Mutations in a nanobody designed against an EthD domain-containing protein

The target was an EthD domain-containing protein from Actinomycetota.

Target sequence: MRLVRWNADAMTTKITVVFDNPLQPEEFETGYHAGHLALAEALPGALRVEAAKVWPKEDGSPTPAYRLVDVYFADYDAACDAVQTPQAAVWFADLQRLASGGARVVFADVERGNERDQR

Starting nanobody, numbered sequentially along its chain: QVQLVESGGGLVQAGGSLRLSCAASGRIFILINMGWYRQAPGKQRELVAAITLAGDTNYGDFVKGRFTISRGNAKNTVYLQMNSLSVEDTAVYYCAAKGIGGIGQALRSESDVDYWGQGTQVTVSS

Folding the sequences together gives this model.
């Protein structure tokens, strides 16, 4: 019997890409701005794409990450369907091209949003 | 929950050819790198060939242009065309893949592999 939630498995799911510090940041930035985000936005079922650049440390030492890309889907099944498409293959090939320093990709359920008061 | 299923192994005479195939199945995420390793009796498992999602290839030194790795249109299949086989190529051949988490890394060592196939025997007779 479903009570409040229609389906316990129907949580918003995101794919998060964490780019590690590239070997040559200038080359990364050139390739990244040549259309990387458009490939992420083209994934079937994508609801939202968020892209962020990690703030540098004042002492210039390496940060734990370089850039983040989040792609939101209605649920886990939608995210899994998306990565099996030709559009996803193009997106992941571009990730591989850019990721001279490596990248990490995770699927995660979004358990809480920030729809409360602004902070 | 990625399963790698190999086919195409068997017995072949020296100088002959075989084509190995490997297909990923199950609830599949994109496999960033796919490839083939082999292990002969009493030897360590060694890289035969690897291919990235972009199609870049890497071969073990012993291949010497005789083998060609390729990746299917869906990117979840990989093939190994083996030509000019010799008795030294007799081994169990394993499909290998690396999942999404290791983008930018090649299949250079066994520690880079997330998923292994069961292996298929290739036997080259003289």
């Amino acid at each position: 019997m479903r009570l409040v939630r229609w389906n316990a498995d129907a949580m918003t799911t995101k794919i998060t890409v964490v780019f590690d510090n590239p070997l040559q940041p200038e080359e990364f930035e050139t390739g990244y701005h040549a259309g990387h985000l458009a490939l992420a936005e083209a994934l079937p079922g994508a609801l939202r794409v968020e892209a962020a650049k990690v703030w540098p440390k004042e002492d210039g030492s390496p940060t734990p990450a370089y850039r983040l890309v989040d792609v939101y889907f209605a649920d886990y099944d939608a995210a899994c369907d998306a990565v099996q498409t030709p559009q996803a293959a193009v997106w992941f090939a571009d990730l591989q091209r850019l990721a001279s320093g490596g990248a990490r990709v995770v699927f995660a359920d979004v358990e809480r949003g920030n729809e409360r008061d602004q902070r | 929950q990625v399963q790698l299923v190999e086919s195409g192994g068997g017995l072949v005479q020296a100088g002959g050819s075989l084509r190995l195939s490997c297909a990923a199945s199950g609830r599949i995420f994109i496999l960033i790198n796919m490839g083939w390793y082999r292990q002969a009796p009493g030897k360590q498992r060694e890289l035969v060939a690897a291919i990235t999602l972009a199609g870049d290839t890497n071969y073990g030194d012993f291949v010497k242009g005789r083998f060609t790795i390729s990746r299917g249109n869906a990117k979840n299949t990989v093939y190994l065309q083996m030509n000019s086989l010799s008795v030294e190529d007799t081994a169990v051949y394993y499909c290998a893949a690396k999942g999404i988490g290791g983008i930018g890394q090649a299949l250079r060592s066994e520690s880079d592999v997330d998923y292994w196939g069961q292996g298929t025997q290739v036997t080259v007779s003289s």

All structures and outcomes here were predicted computationally, and none was tested by experiment.

The first candidate carried F29L in the binder's CDR1, where the phenylalanine only grazed target V83. Predicted binding was about the same, and the starting design remained the running best. Leucine kept the same marginal contact, suggesting that the ring had contributed little.

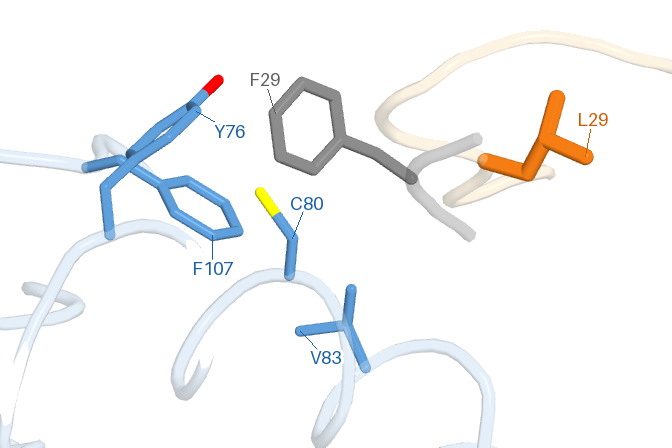
F29L is shown with the old side chain in gray, the new one in orange, and target Y76, C80, V83 and F107 in blue. Only one of the repeated predictions is pictured each time, with dashes for its possible hydrogen bonds; the text follows the consensus of the predictions, so the two can differ.

In CDR3, G101I replaced a glycine that lightly touched target A103, R104 and V105. The predicted effect was neutral, and the mutation was not kept. The isoleucine only brushed V105, apparently adding bulk without useful packing.

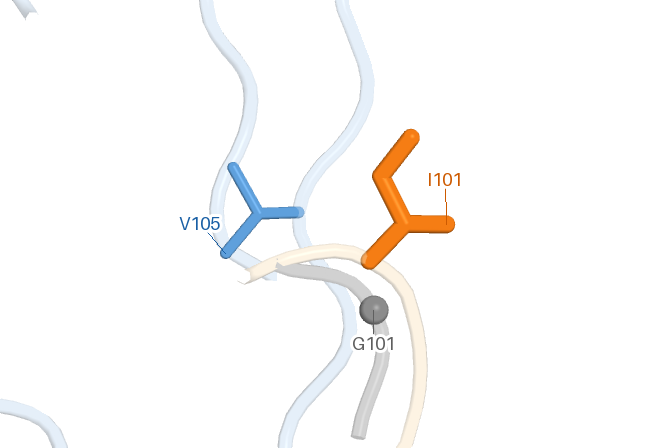
G101I is shown with target V105.

F29W placed a larger ring at the binder position that grazed target V83. Predicted binding was essentially unchanged, so phenylalanine stayed. The tryptophan rested against target F107, but this new contact brought no evident benefit.

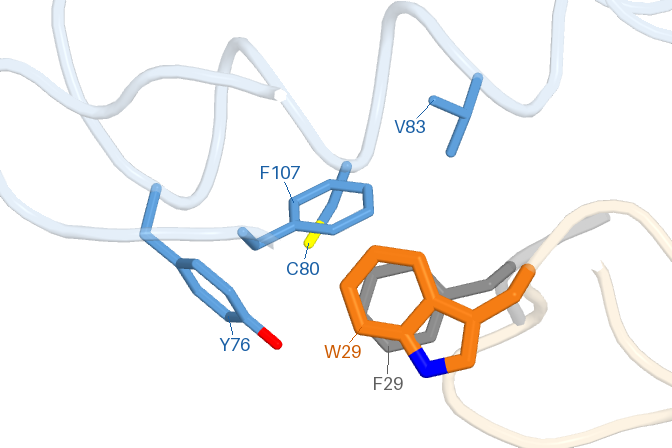
F29W is shown with target Y76, C80, V83 and F107.

A54Y/G104N altered a CDR2 alanine at the edge of target Q96 and a CDR3 glycine that skimmed target Q96 and A99. This candidate was predicted to bind worse and was dropped. It could not be placed reliably on the target. The larger side chains may have crowded Q96, although neither mutation was tested alone.

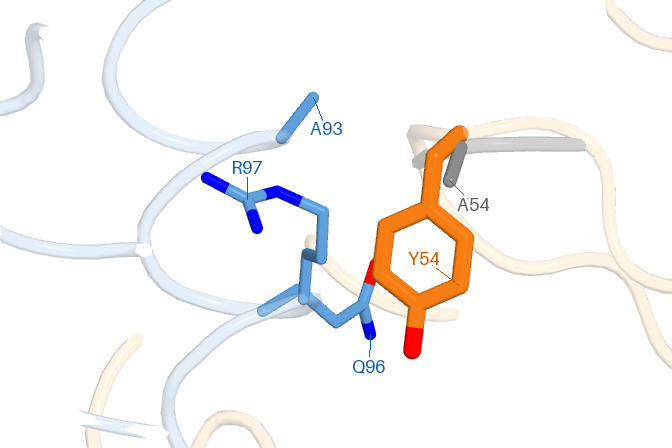
A54Y is overlaid on the earlier pose, with target A93, Q96 and R97.

F29I exchanged the binder's ring beside target V83 for a branched aliphatic side chain. Predicted binding held about level, and the running best stood. The isoleucine made no consistent target contact, and binder I100 lost its packing against target F107. The tolerance of leucine, tryptophan and isoleucine suggested that position 29 mattered little in the starting design.

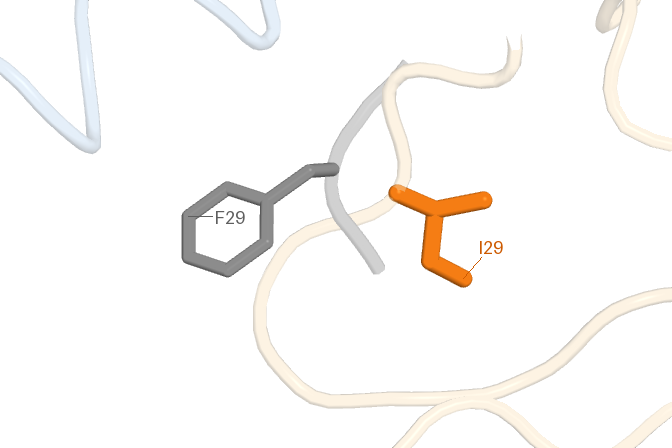
F29I is shown with the old binder overlaid on the new pose and no target residue near enough to draw.

T52Y/I103A changed a CDR2 threonine that lay against target Q96 and a CDR3 isoleucine that contacted target L95, Q96 and V105. The isoleucine also shared a backbone hydrogen bond with target A103. The predicted effect was negative, and the pair was discarded. No dependable binding arrangement emerged. Lost hydrophobic packing at 103, excess bulk at 52, or both could have been responsible.

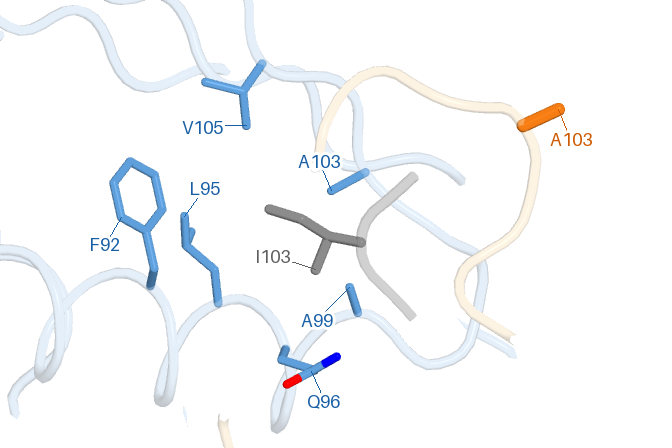
I103A is overlaid on the earlier pose, with target F92, L95, Q96, A99, A103 and V105.

I28T/I100P replaced two binder isoleucines: I28, which brushed target V83 and Q84, and I100, which sat against target F92 and F107. Predicted binding was weaker, so neither mutation was retained. The binder's placement became uncertain. Proline may have distorted CDR3 and reduced its contact with the two rings, but a contribution from I28T could not be excluded.

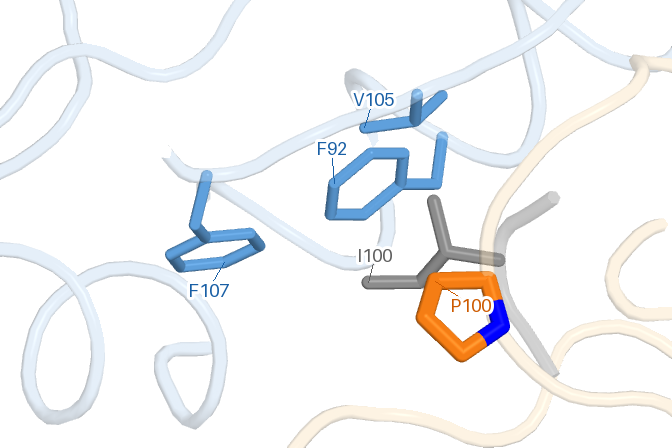
I100P is overlaid on the earlier pose, with target F92, V105 and F107.

T52I/L53S changed neighboring CDR2 residues. T52 rested on target Q96, while L53 contacted target F92 and A93 and made a backbone hydrogen bond to Q96. The pair was predicted to destabilize the complex and was set aside. No reliable pose was found. Serine may have given up hydrophobic packing, or isoleucine may have suited the polar Q96 less well than threonine.

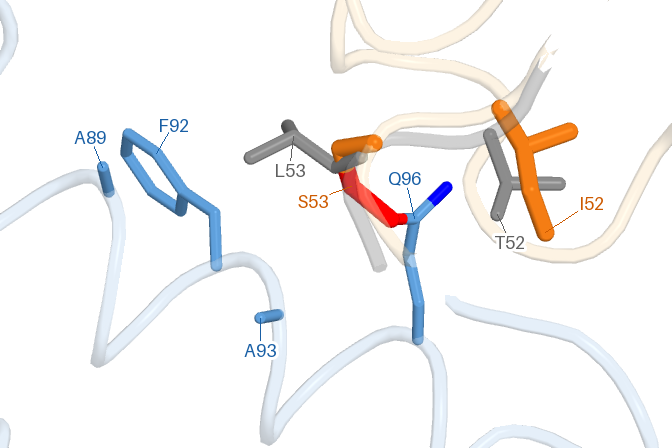
T52I/L53S is shown with target A89, F92, A93 and Q96.

G101Y introduced an aromatic side chain at the CDR3 glycine that skimmed target A103, R104 and V105. This candidate was predicted to bind better and became the running best. Y101 packed against target F107 and formed a backbone-to-backbone hydrogen bond with target V105. Elsewhere, binder F29 settled against target V83, binder I30 traded V83 for target A89, and binder G104 gained a backbone hydrogen bond to target Q96. The ring probably helped seat the loop along the target strand, which isoleucine had not achieved.

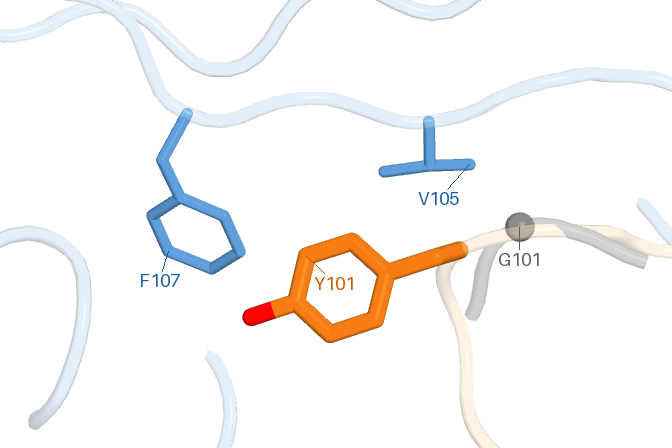
G101Y is shown with target V105 and F107.

Y101V put a small branched residue in place of the tyrosine that engaged target V105 and F107. Predicted binding weakened, and tyrosine was kept. The pose shifted, leaving valine with only a slight contact to V105. Binder F29 lost target C80 and V83, and binder I30 moved from target A88 back to V83. Valine was probably too short to reach F107 and hold the loop in place.

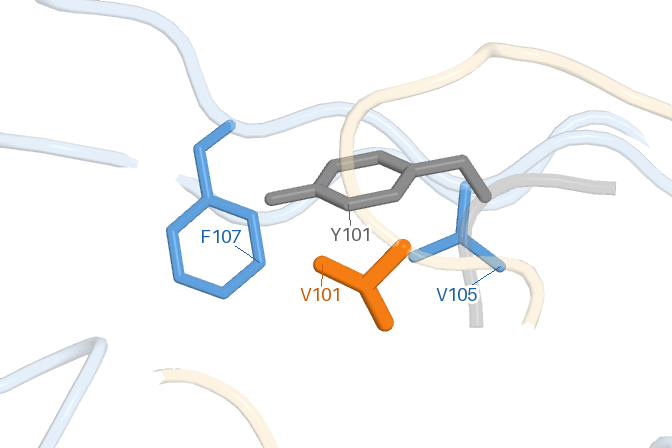
Y101V is shown with target V105 and F107.

Y101L substituted a longer aliphatic residue for the same tyrosine beside target V105 and F107. The predicted effect was strongly negative, and the running best was unchanged. The binder had no well-defined position on the target. Hydrophobicity alone thus seemed unable to replace tyrosine, though the contacts did not explain why leucine cost more than valine.

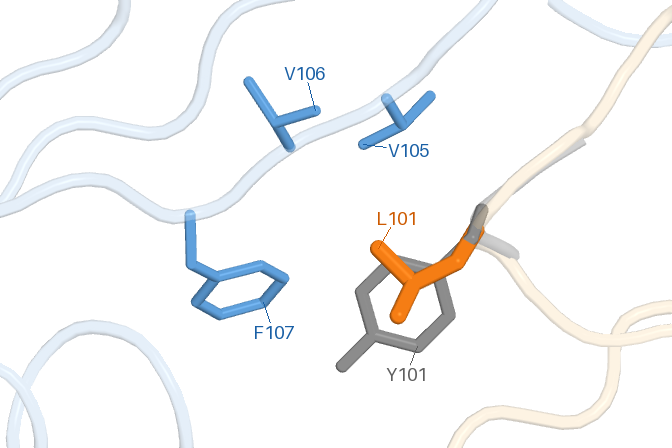
Y101L is shown with target V105, V106 and F107.

I30W enlarged a CDR1 residue that lay against target A88, A89 and F92. It was predicted to stabilize the complex and joined G101Y in the running best. Tryptophan kept those contacts, reached target Q84 and T85, and hydrogen-bonded to the T85 backbone. Binder L53 shifted from target A93 to A89, and binder framework residue K75 gained a hydrogen bond to the Q84 backbone. The small alanines probably left room for the broad indole, whose NH offered a donor that isoleucine lacked.

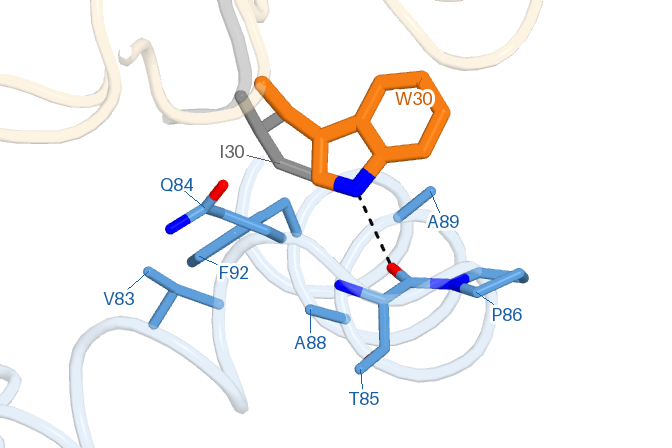
I30W is shown with target V83, Q84, T85, P86, A88, A89 and F92.

G102T/G104Y replaced two CDR3 glycines, the first grazing target A103 and the second bonded through its backbone to target Q96. Predicted binding was stronger, and both mutations were carried forward. T102 still made little contact with A103, whereas Y104 kept the hydrogen bond and lay against target G102. Binder Q105 gained packing against target A99 and a hydrogen bond to the backbone of target R97. The wider contact or a less flexible loop may have helped, but the effects of the two mutations were not separated.

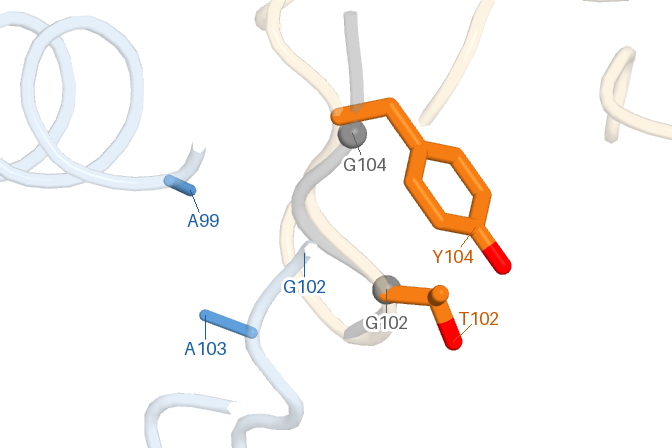
G102T/G104Y is shown with target A99, G102 and A103.

R27A/Y101K removed a CDR1 arginine that formed a salt bridge with target D81, along with the tyrosine that engaged target V105 and F107. The candidate was predicted to bind far worse and was rejected. Its pose could not be established. Losing the salt bridge and placing a charge beside hydrophobic residues were both plausible causes.

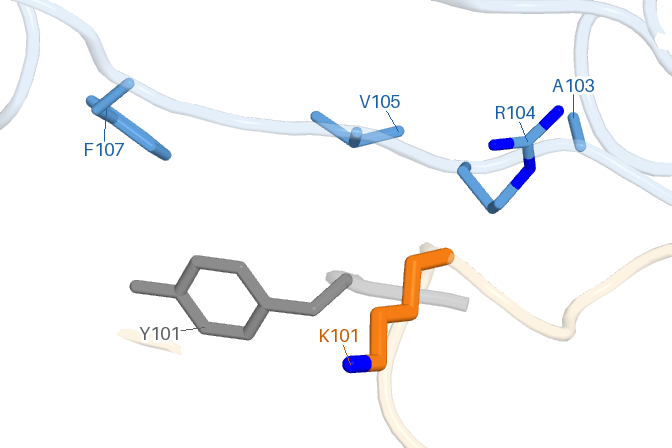
Y101K is overlaid on the earlier pose, with target A103, R104, V105 and F107.

T52H changed only the CDR2 threonine resting on target Q96. Predicted binding was much weaker, and threonine was retained. No trustworthy pose remained. The imidazole may have been too large for the space beside Q96, consistent with the earlier pairs that placed tyrosine or isoleucine there.

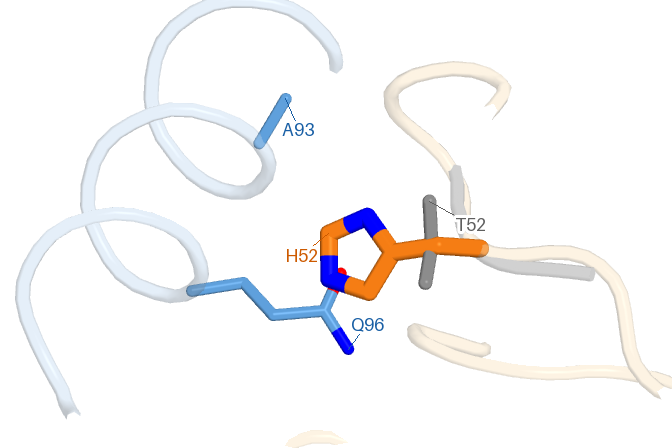
T52H is overlaid on the earlier pose, with target A93 and Q96.

I100W enlarged the CDR3 isoleucine that sat against target F92 and F107. The mutation was predicted to destabilize the complex severely and was not adopted. Tryptophan touched both rings as well as target V105, and binder L53 gained contact with F92. However, binder Y101 lost its packing against F107, and binder K75 lost its hydrogen bond to target Q84. The indole probably displaced interactions more valuable than those it added.

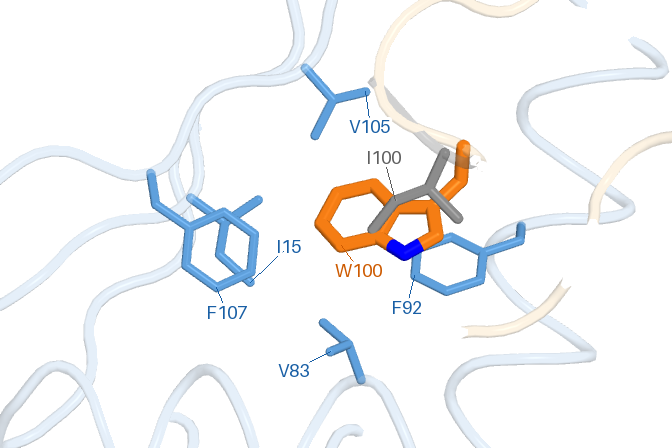
I100W is shown with target I15, V83, F92, V105 and F107.

The overall best design carried I30W/G101Y/G102T/G104Y. It was predicted to bind far better than the starting nanobody, and its interface was modelled with confidence.

Final sequence: QVQLVESGGGLVQAGGSLRLSCAASGRIFWLINMGWYRQAPGKQRELVAAITLAGDTNYGDFVKGRFTISRGNAKNTVYLQMNSLSVEDTAVYYCAAKGIYTIYQALRSESDVDYWGQGTQVTVSS

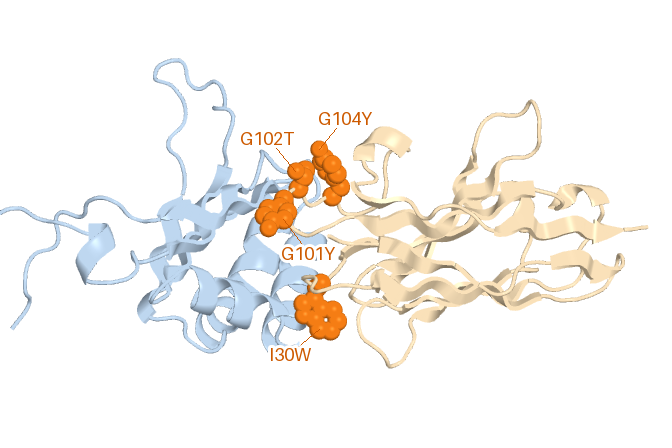
The final complex is shown with the target in pale blue, the binder in pale orange, and side chains that differ from the start as orange spheres.

Taken together, the predictions favored a binder that combined aromatic packing with hydrogen bonds to the target's backbone. At binder position 30 they favored tryptophan, covering target Q84, T85, A88, A89 and F92. At position 101 they favored tyrosine, with its ring against target F107 and its backbone paired with target V105. Threonine at 102 and tyrosine at 104 were favored as a pair. Binder I100 and I103 supplied medium-sized hydrophobic side chains for the target surface formed by F92, L95, V105 and F107. Target Q96 was surrounded by binder I32, N33, T52, I103 and Y104, with the small threonine preferred at 52.

The predictions argued against replacing binder Y101 with valine or leucine, and against histidine at 52 or tryptophan at 100, so added bulk helped only at certain sites. They also supported keeping binder R27, L53 and I103, though less firmly, because each was changed only alongside another residue. Binder position 29 accepted several hydrophobic side chains in the starting design, but it was not varied after it had packed more closely against the target.